# Mutating a minibinder against a bacterial HEPN domain protein

A tyrosine at the end of a helix, just ahead of a run of acidic residues, is the landmark of this site on a bacterial HEPN domain protein. A 93-residue minibinder is modelled against it and the neighboring helices and loops.

Target sequence: MRHSRELADVLLRKAEQDEFALDKLIPDPNSPDEIIGFHAQQAIEKMLKAVLASAAVRYRYTHDLVELLDLLRKNSIACPKELEDVTALTPFAAILRYEDEVVQTERPLDRLWARACVRRVRVWAVSAMREKRTD

Starting binder sequence: DDDDDDDLSEEDKDFFRAFPDGGFERLLEKLENGELNPEGFISGQEMYLKFLQKRLKKAKNKKFRKYLEKQIKMLKKILAEAKKKVEEKKKKQ

The predicted pose of the binder on its target:
Amino acid sequence: MRHSRELADVLLRKAEQDEFALDKLIPDPNSPDEIIGFHAQQAIEKMLKAVLASAAVRYRYTHDLVELLDLLRKNSIACPKELEDVTALTPFAAILRYEDEVVQTERPLDRLWARACVRRVRVWAVSAMREKRTD
Amino acid sequence: DDDDDDDLSEEDKDFFRAFPDGGFERLLEKLENGELNPEGFISGQEMYLKFLQKRLKKAKNKKFRKYLEKQIKMLKKILAEAKKKVEEKKKKQ
């Protein structure tokens, strides 16, 4: 479907913007972890939505990565087990949007882990969308 | 009787709509089974706990308060388990 394909391509392109931001912010120790987590969550959300869109699967307004992964599985889109831990990034969609001050924690965000989560989802999403292109 | 939304802000409506269950039961199960790296997400979950607690202090809507209390309870369990797993890894090293 042309419209579904165009939406999926737009989502992947916007996810690239989040990845670009991550790559600029992660090396800077002054960058707030909540901004890094936000861009990681946003990139993953858009990539999951891109795969859903490419398969013509409707999704509702949501930032919940668990919901999106469940929707993929419900529609028989194979999702590797190693993508499950990305759902731990879901809170970052809420924190930056609704919190008006920096929140201190006992532990910093594992920035390399967050970036790796985004990379794993990108590799999978590109592969999943290529399979739909051979139709 | 359950539909009193007069004291629920547009921001809280958006949050409630966009994050209906949070997936905490699934996260806890995976953490207990060793399927998640506990160090990778503790900071985000601690930030979220503080966010939820601040939101609860401001919330007036009973349904939304009950939702927040449930989320906070589950998140405390996840954090306790994650911290336990981190300490277990340190002792093995």
């Amino acid at each position: 479907m042309r419209h579904s394909r165009e939406l999926a391509d737009v989502l992947l392109r916007k996810a690239e913007q989040d990845e670009f931001a991550l790559d600029k912010l992660i090396p800077d120790p002054n960058s707030p972890d909540e901004i890094i987590g936000f861009h990681a969550q946003q990139a993953i959300e858009k990539m999951l939505k891109a795969v859903l869109a490419s398969a013509a699967v409707r999704y509702r307004y949501t930032h919940d990565l668990v919901e999106l992964l469940d929707l993929l599985r419900k529609n028989s889109i194979a999702c590797p087990k190693e993508l499950e831990d990305v759902t731990a990034l879901t809170p970052f969609a809420a924190i930056l949007r609704y919190e008006d001050e920096v929140v201190q924690t006992e532990r910093p965000l594992d920035r390399l882990w967050a970036r790796a989560c985004v990379r794993r989802v990108r590799v999978w999403a590109v592969s999943a969308m290529r399979e739909k292109r051979t139709d | 009787d359950d539909d009193d939304d007069d004291d629920l802000s547009e921001e809280d409506k958006d949050f409630f709509r966009a994050f209906p269950d949070g997936g905490f039961e699934r996260l806890l199960e995976k953490l207990e089974n060793g399927e998640l790296n506990p160090e990778g997400f503790i900071s985000g979950q601690e930030m979220y706990l503080k966010f939820l607690q601040k939101r609860l202090k401001k919330a007036k809507n009973k349904k939304f308060r009950k939702y927040l209390e449930k989320q906070i309870k589950m998140l405390k369990k996840i954090l306790a388990e994650a911290k336990k797993k981190v300490e277990e890894k340190k002792k093995k090293q």

The landmark is the target's Y98. A script chooses the mutations, and each is made on the running best and compared with it. All structures and effects here come from computation, and none from experiment.

## F to L at position 19

Predicted affinity falls with F to L at position 19. The binder's F19 sits in a loop after helix 2, resting against the target's H63, T90, A93 and A94. The leucine variant cannot be placed reliably on the target, so its contacts are unknown. Leucine is also hydrophobic, but a broad, flat ring probably covers this patch better. The starting design remains the running best.

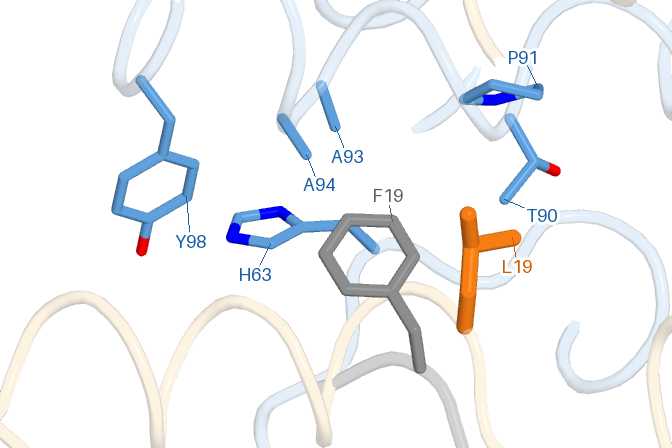
F to L at position 19 near the target's H63, T90, A93 and A94, with the old side chain in gray, the new one in orange and target residues in blue. The close-ups each come from a single predicted structure, whose polar contacts are dashed; the text follows the consensus of the predictions, so the two can differ.

## D to V at position 14

With D to V at position 14, the variant is expected to be a much weaker binder. D14, on binder helix 2, hydrogen-bonds to the target's Y61 and Y98 and also lies against Y61. No dependable model of the complex emerges with valine. Its side chain cannot form hydrogen bonds, so losing the link between these tyrosines is a likely cause. D14 stays.

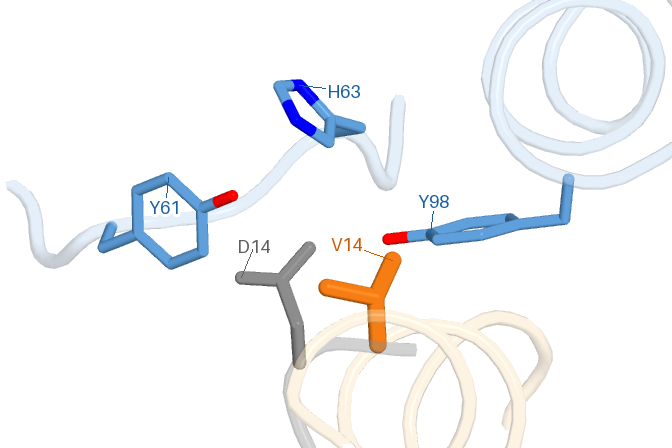
D to V at position 14, overlaid on the earlier design's pose, with the target's Y61, H63 and Y98.

## A to R at position 18

A to R at position 18 brings a steep fall in predicted affinity. At the end of binder helix 2, A18 nestles against the target's Y61 and H63, with backbone hydrogen bonding to T62 and H63. The arginine variant's position on the target is uncertain. Such a close backbone approach probably leaves no room for a long, charged side chain, and alanine is kept.

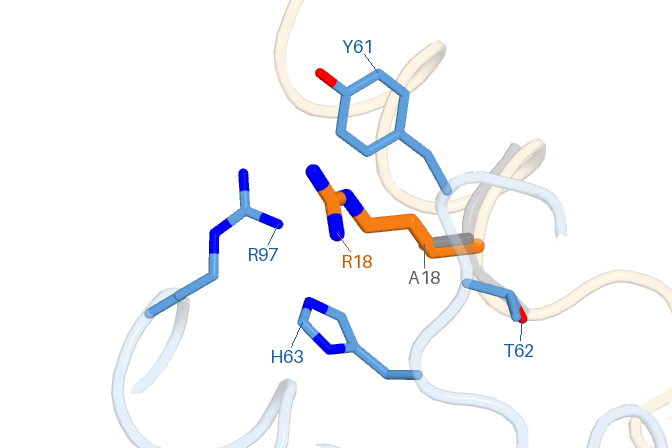
A to R at position 18, beside the target's Y61, T62, H63 and R97.

## V to Y at position 86

Predicted affinity is essentially unchanged by V to Y at position 86. This residue, on binder helix 5, only grazes the target's R107, whether it is valine or tyrosine. It seems too peripheral for a larger side chain to matter, and the mutation is not carried forward.

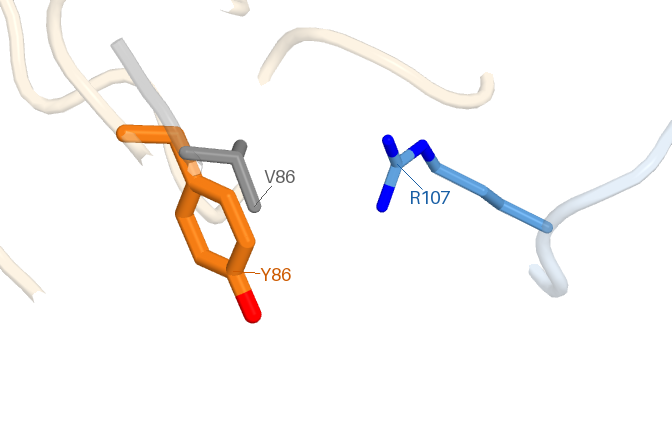
V to Y at position 86, with the target's R107.

## F to R at position 51

F to R at position 51 is expected to make a far weaker binder. F51 projects from binder helix 4 onto the target's A94, Y98 and E99. Arginine could in principle pair with E99, but the variant finds no trustworthy placement. The likely problem is that a charged group replaces a ring covering largely nonpolar surface. F51 is retained.

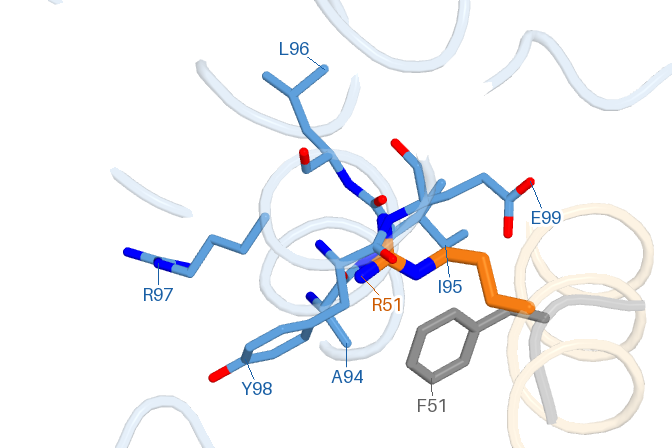
F to R at position 51, overlaid on the earlier design's pose, with the target's A94, I95, Y98 and E99.

## S to Y at position 43

For S to Y at position 43, predicted affinity falls. S43, on binder helix 4, hydrogen-bonds to the backbone of the target's loop residues R107 and L109. With tyrosine, the binding arrangement is unresolved. Tyrosine keeps a hydroxyl but holds it much farther out, which probably does not suit so close an approach to the loop. Serine stays.

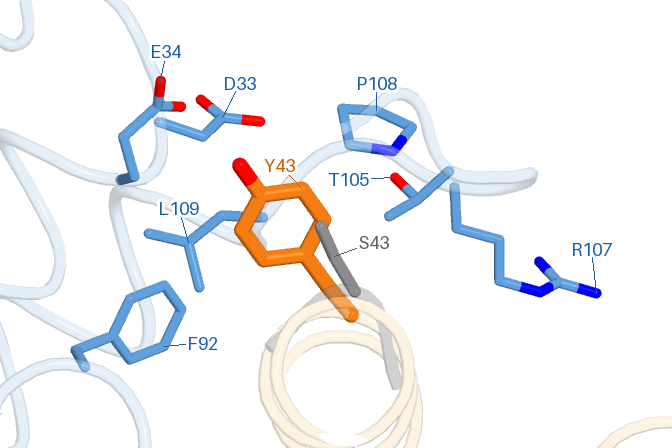
S to Y at position 43, overlaid on the earlier design's pose, near the target's F92, R107, P108 and L109.

## Y to W at position 48

The variant with Y to W at position 48 is expected to be a weaker binder. On binder helix 4, Y48 lies against the target's P91 and I95, whereas tryptophan meets P91 and A94. The larger ring may sit less comfortably along this target helix, though that modest shift in contacts does not establish a cause. The running best keeps tyrosine.

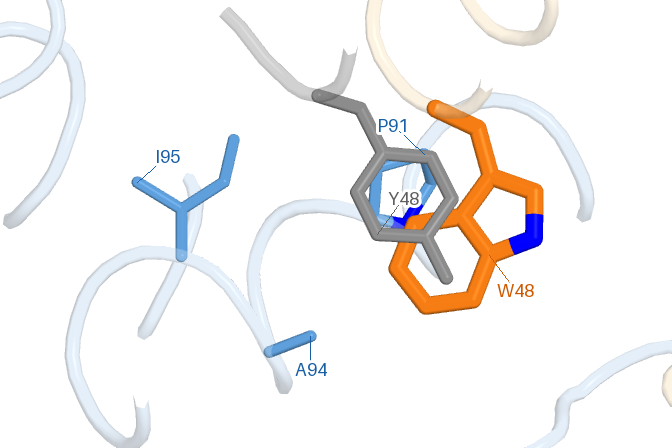
Y to W at position 48, against the target's P91, A94 and I95.

## M to Y at position 47

Predicted affinity drops after M to Y at position 47. M47 reaches from binder helix 4 in among the target's F92, I95, V103 and T105. Tyrosine keeps these neighbors except for V103. Elsewhere, the binder loses backbone hydrogen bonding from A18 to the target's H63, the bond from K50 to the target's Q104 backbone, and the K54 salt bridge to the target's E99. A rigid ring may shift the whole binder where flexible methionine adapts. M47 remains.

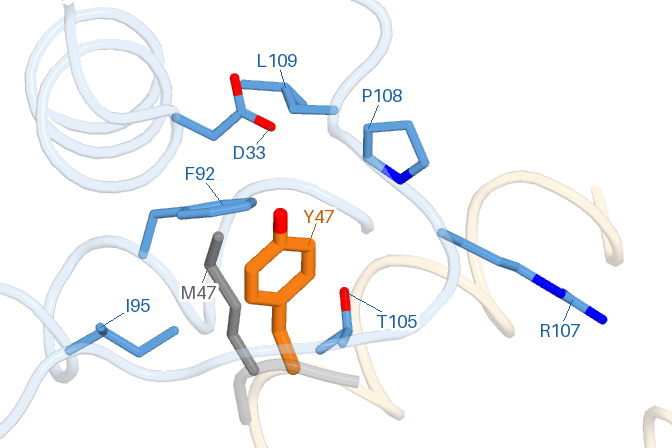
M to Y at position 47, among the target's F92, I95 and T105.

## Q to N at position 45

Predicted affinity rises with Q to N at position 45. Q45, on binder helix 4, hydrogen-bonds to the backbone of the target's A88. Asparagine has the same amide on a shorter side chain; it gives up that bond and just brushes the target's P91. The contacts do not explain the gain, but they suggest the bond is dispensable. This variant becomes the running best.

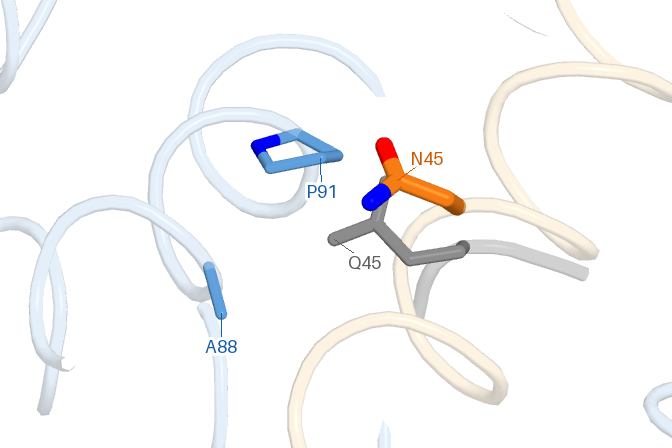
Q to N at position 45, near the target's A88 and P91.

## F to Q at position 41

F to Q at position 41 is expected to give a stronger binder. In the running best, F41 on helix 4 touches the target's T87 and A88, while glutamine keeps only the contact with A88. Elsewhere, the binder's F51 picks up contact with the target's I95 and E99, and the binder's D21 no longer sits near the like-charged D64 of the target. Removing the bulky ring may let the binder settle better overall. Q41 is carried forward alongside N45.

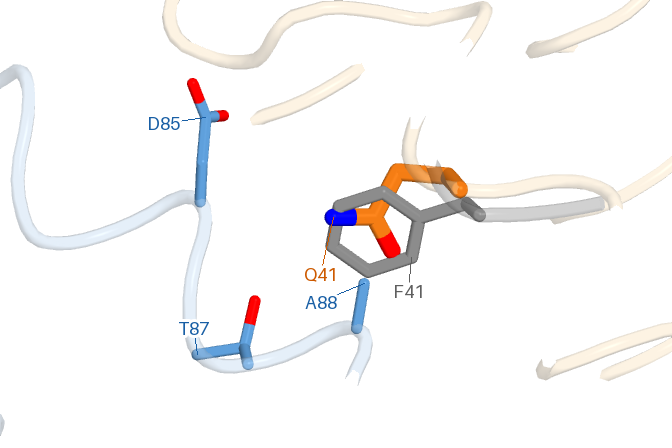
F to Q at position 41, with the target's D85, T87 and A88.

## F to Y at position 51

Predicted affinity falls sharply on changing F to Y at position 51. The binder's F51 now touches the target's A94, I95, Y98 and E99, and tyrosine retains only Y98. The binder's D14 and R55 also lose interactions with Y98, and its S43 stops resting against the target's R107. The only addition is a hydroxyl, so, as with arginine, a polar tip appears poorly tolerated here. The mutation is dropped.

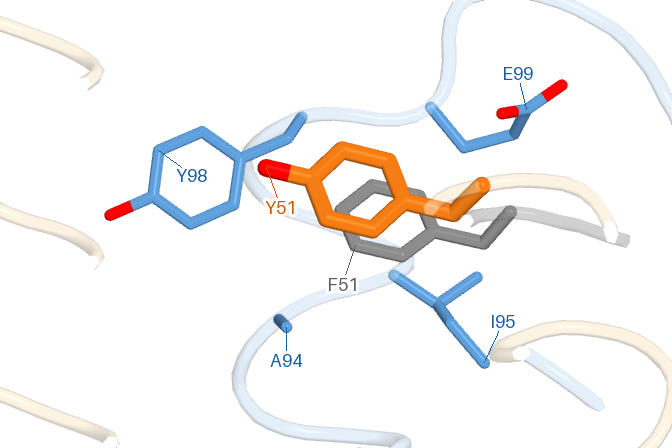
F to Y at position 51, beside the target's A94, I95, Y98 and E99.

## D to W at position 14

A much weaker binder is expected from D to W at position 14. Tryptophan keeps a hydrogen bond to the target's Y61 and spreads onto H63, A94 and R97, but loses aspartate's hold on Y98. The binder's E11, D12 and R55 make new contacts with Y98, while its Q41, I42 and F51 lose contacts with the target's A88, R107 and E99, respectively. Taken with the valine result, this suggests that extra surface cannot replace a compact carboxylate bridging both tyrosines. Aspartate stays.

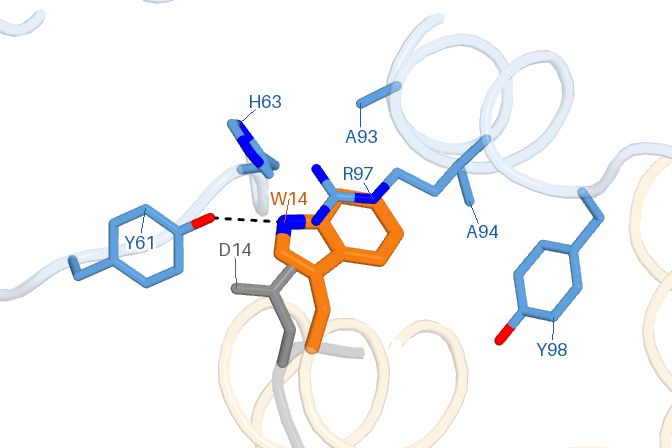
D to W at position 14, with the target's Y61, H63, A94, R97 and Y98.

## S to E at position 43

With S to E at position 43, predicted affinity takes a large fall. In the running best, S43 lies against the target's R107 and hydrogen-bonds to the backbone of R107 and P108. Glutamate might seem a partner for that arginine, but the modelled complex is too uncertain to read. It is longer than serine and cannot donate a hydrogen bond to a backbone carbonyl. Both replacements point to a need for a small polar side chain, and S43 is kept.

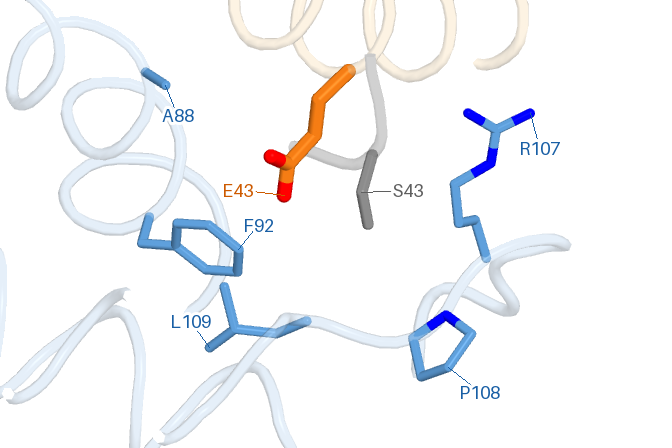
S to E at position 43, overlaid on the earlier design's pose, with the target's R107, P108 and L109.

## M to F at position 47

M to F at position 47 lowers predicted affinity greatly. The ring keeps the target's F92 and T105 but leaves I95 and V103, meeting D33, E34, P108 and L109 instead. Other contacts rearrange: the binder's E46 gains a salt bridge to the target's R107, while its D14 and Q41 no longer lie against the target's Y98 and A88. Both aromatic replacements lose V103, which suggests that methionine's slender shape matters as well as its hydrophobicity. The running best is unchanged.

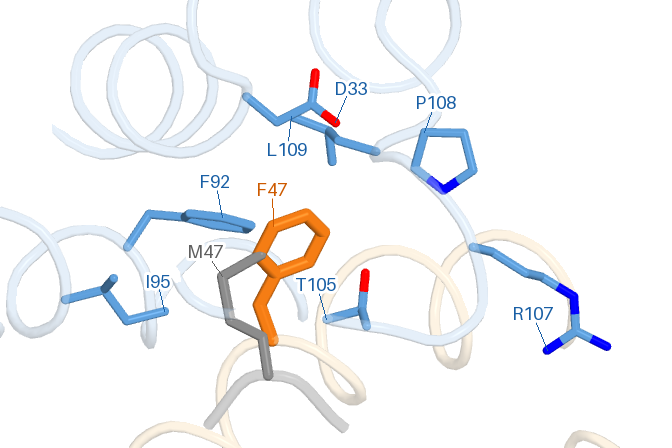
M to F at position 47, near the target's D33, F92, I95, T105, P108 and L109.

## E to V at position 46

Changing E to V at position 46 is expected to weaken binding. E46, on binder helix 4, sits near the target's like-charged E106. Valine removes that repulsion but makes no lasting contact, and the binder's I42 loses touch with the target's R107. Glutamate may help through attraction to nearby R107, or by favoring a helix more than valine does, but the contacts do not settle this. E46 stays.

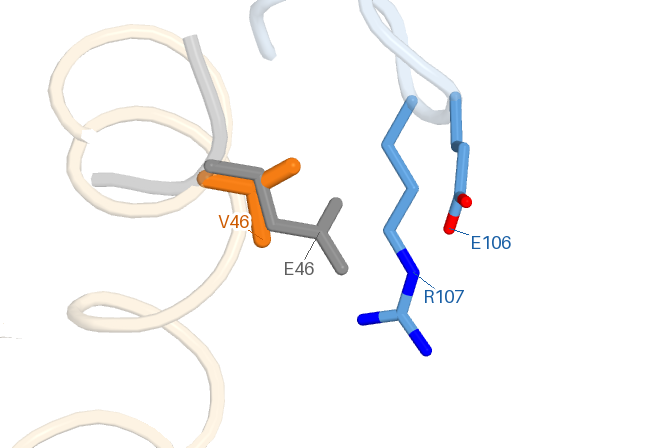
E to V at position 46, with the target's E106 and R107.

## G to V at position 40

The variant carrying G to V at position 40 is expected to be a stronger binder. G40, early in binder helix 4, only skims the target's A88. Valine reaches the target's D85 and W113, and the binder's E46 gains a salt bridge to the target's R107. A compact hydrophobic side chain plausibly fills space beside the tryptophan that glycine leaves empty. V40 joins Q41 and N45 in the running best.

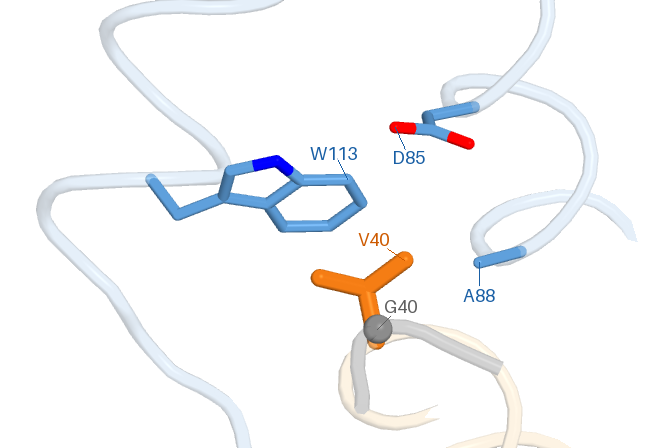
G to V at position 40, among the target's D85, A88 and W113.

## G to F at position 23

Predicted affinity falls a long way with G to F at position 23. On binder helix 3, G23 makes only glancing contact with the target's D64 and V66. Phenylalanine presses against both and reaches T90, and the binder's K30 and Y48 gain contact with the target's V66 and I95. However, the binder's R26 loses its salt bridge to the target's D70, and its L27 leaves the target's T87. The ring may wedge helix 3 out of position, so glycine is retained.

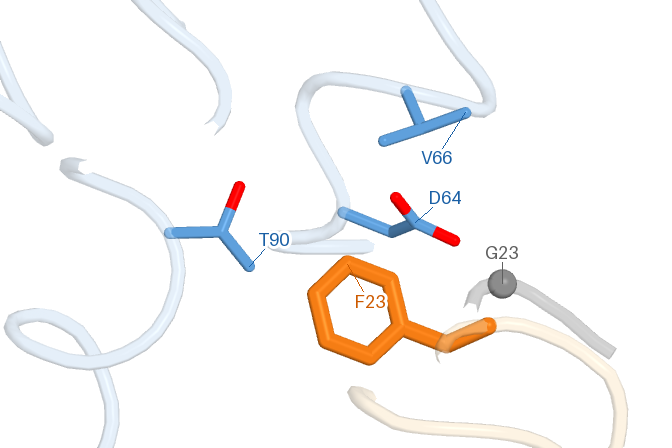
G to F at position 23, against the target's D64, V66 and T90.

## F to L at position 51

F to L at position 51 yields what is expected to be a weaker binder. Leucine still touches the target's A94, Y98 and E99, but not I95. The binder's F15 and L27 lose contact with the target's A94 and T87, and the salt bridge from its E46 to the target's R107 disappears. The predicted loss is smaller than with arginine or tyrosine, consistent with a nonpolar site that phenylalanine fills more completely. F51 stays.

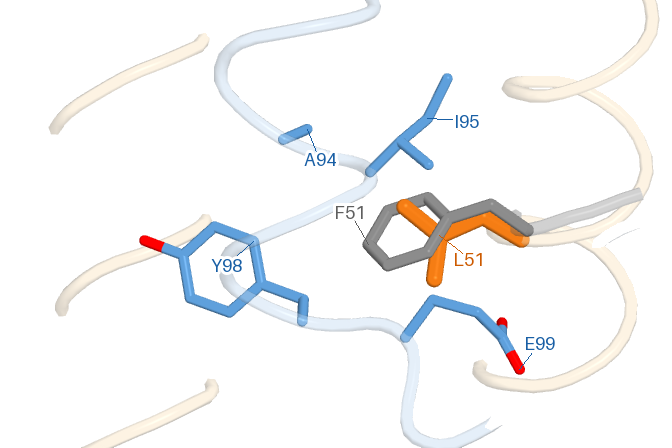
F to L at position 51, with the target's A94, I95, Y98 and E99.

## The final design

The best design overall combines G to V at position 40, F to Q at position 41 and Q to N at position 45, all on helix 4. Its predicted affinity is far higher than that of the starting design, and its interface is modelled with confidence. In this model, the binder's Q41 also hydrogen-bonds to the target's T87.

Final binder sequence: DDDDDDDLSEEDKDFFRAFPDGGFERLLEKLENGELNPEVQISGNEMYLKFLQKRLKKAKNKKFRKYLEKQIKMLKKILAEAKKKVEEKKKKQ

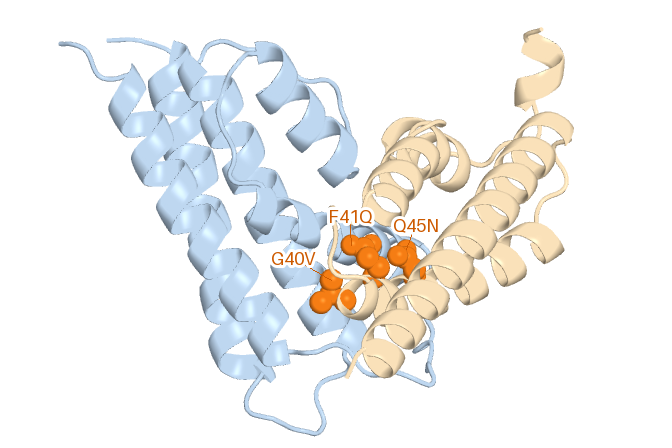
The whole final complex, with the target in pale blue, the binder in pale orange and the side chains that differ from the start as orange spheres.

## What this target wants from a binder

The predictions favor a largely nonpolar center over the target's T90 to Y98. The binder supplies phenylalanine at positions 19 and 51, tyrosine at 48, and a flexible methionine at 47 reaching toward the target's F92, I95 and V103. Even similar side chains lower predicted affinity here, and a polar tip at 51 is especially costly.

Around that center, the predictions favor small, closely fitted residues: aspartate at 14 between the target's Y61 and Y98, alanine at 18 beside its H63, and serine at 43 against the backbone around its R107. Early in helix 4, they favor valine at 40 against the target's W113, glutamine at 41, asparagine at 45 and a retained glutamate at 46.

They disfavor bulk at positions 14, 18, 23 and 43, and aromatic rings at 47. A larger side chain can touch more of this target and still lower predicted affinity, so each new contact needs weighing against what shifts elsewhere in the interface.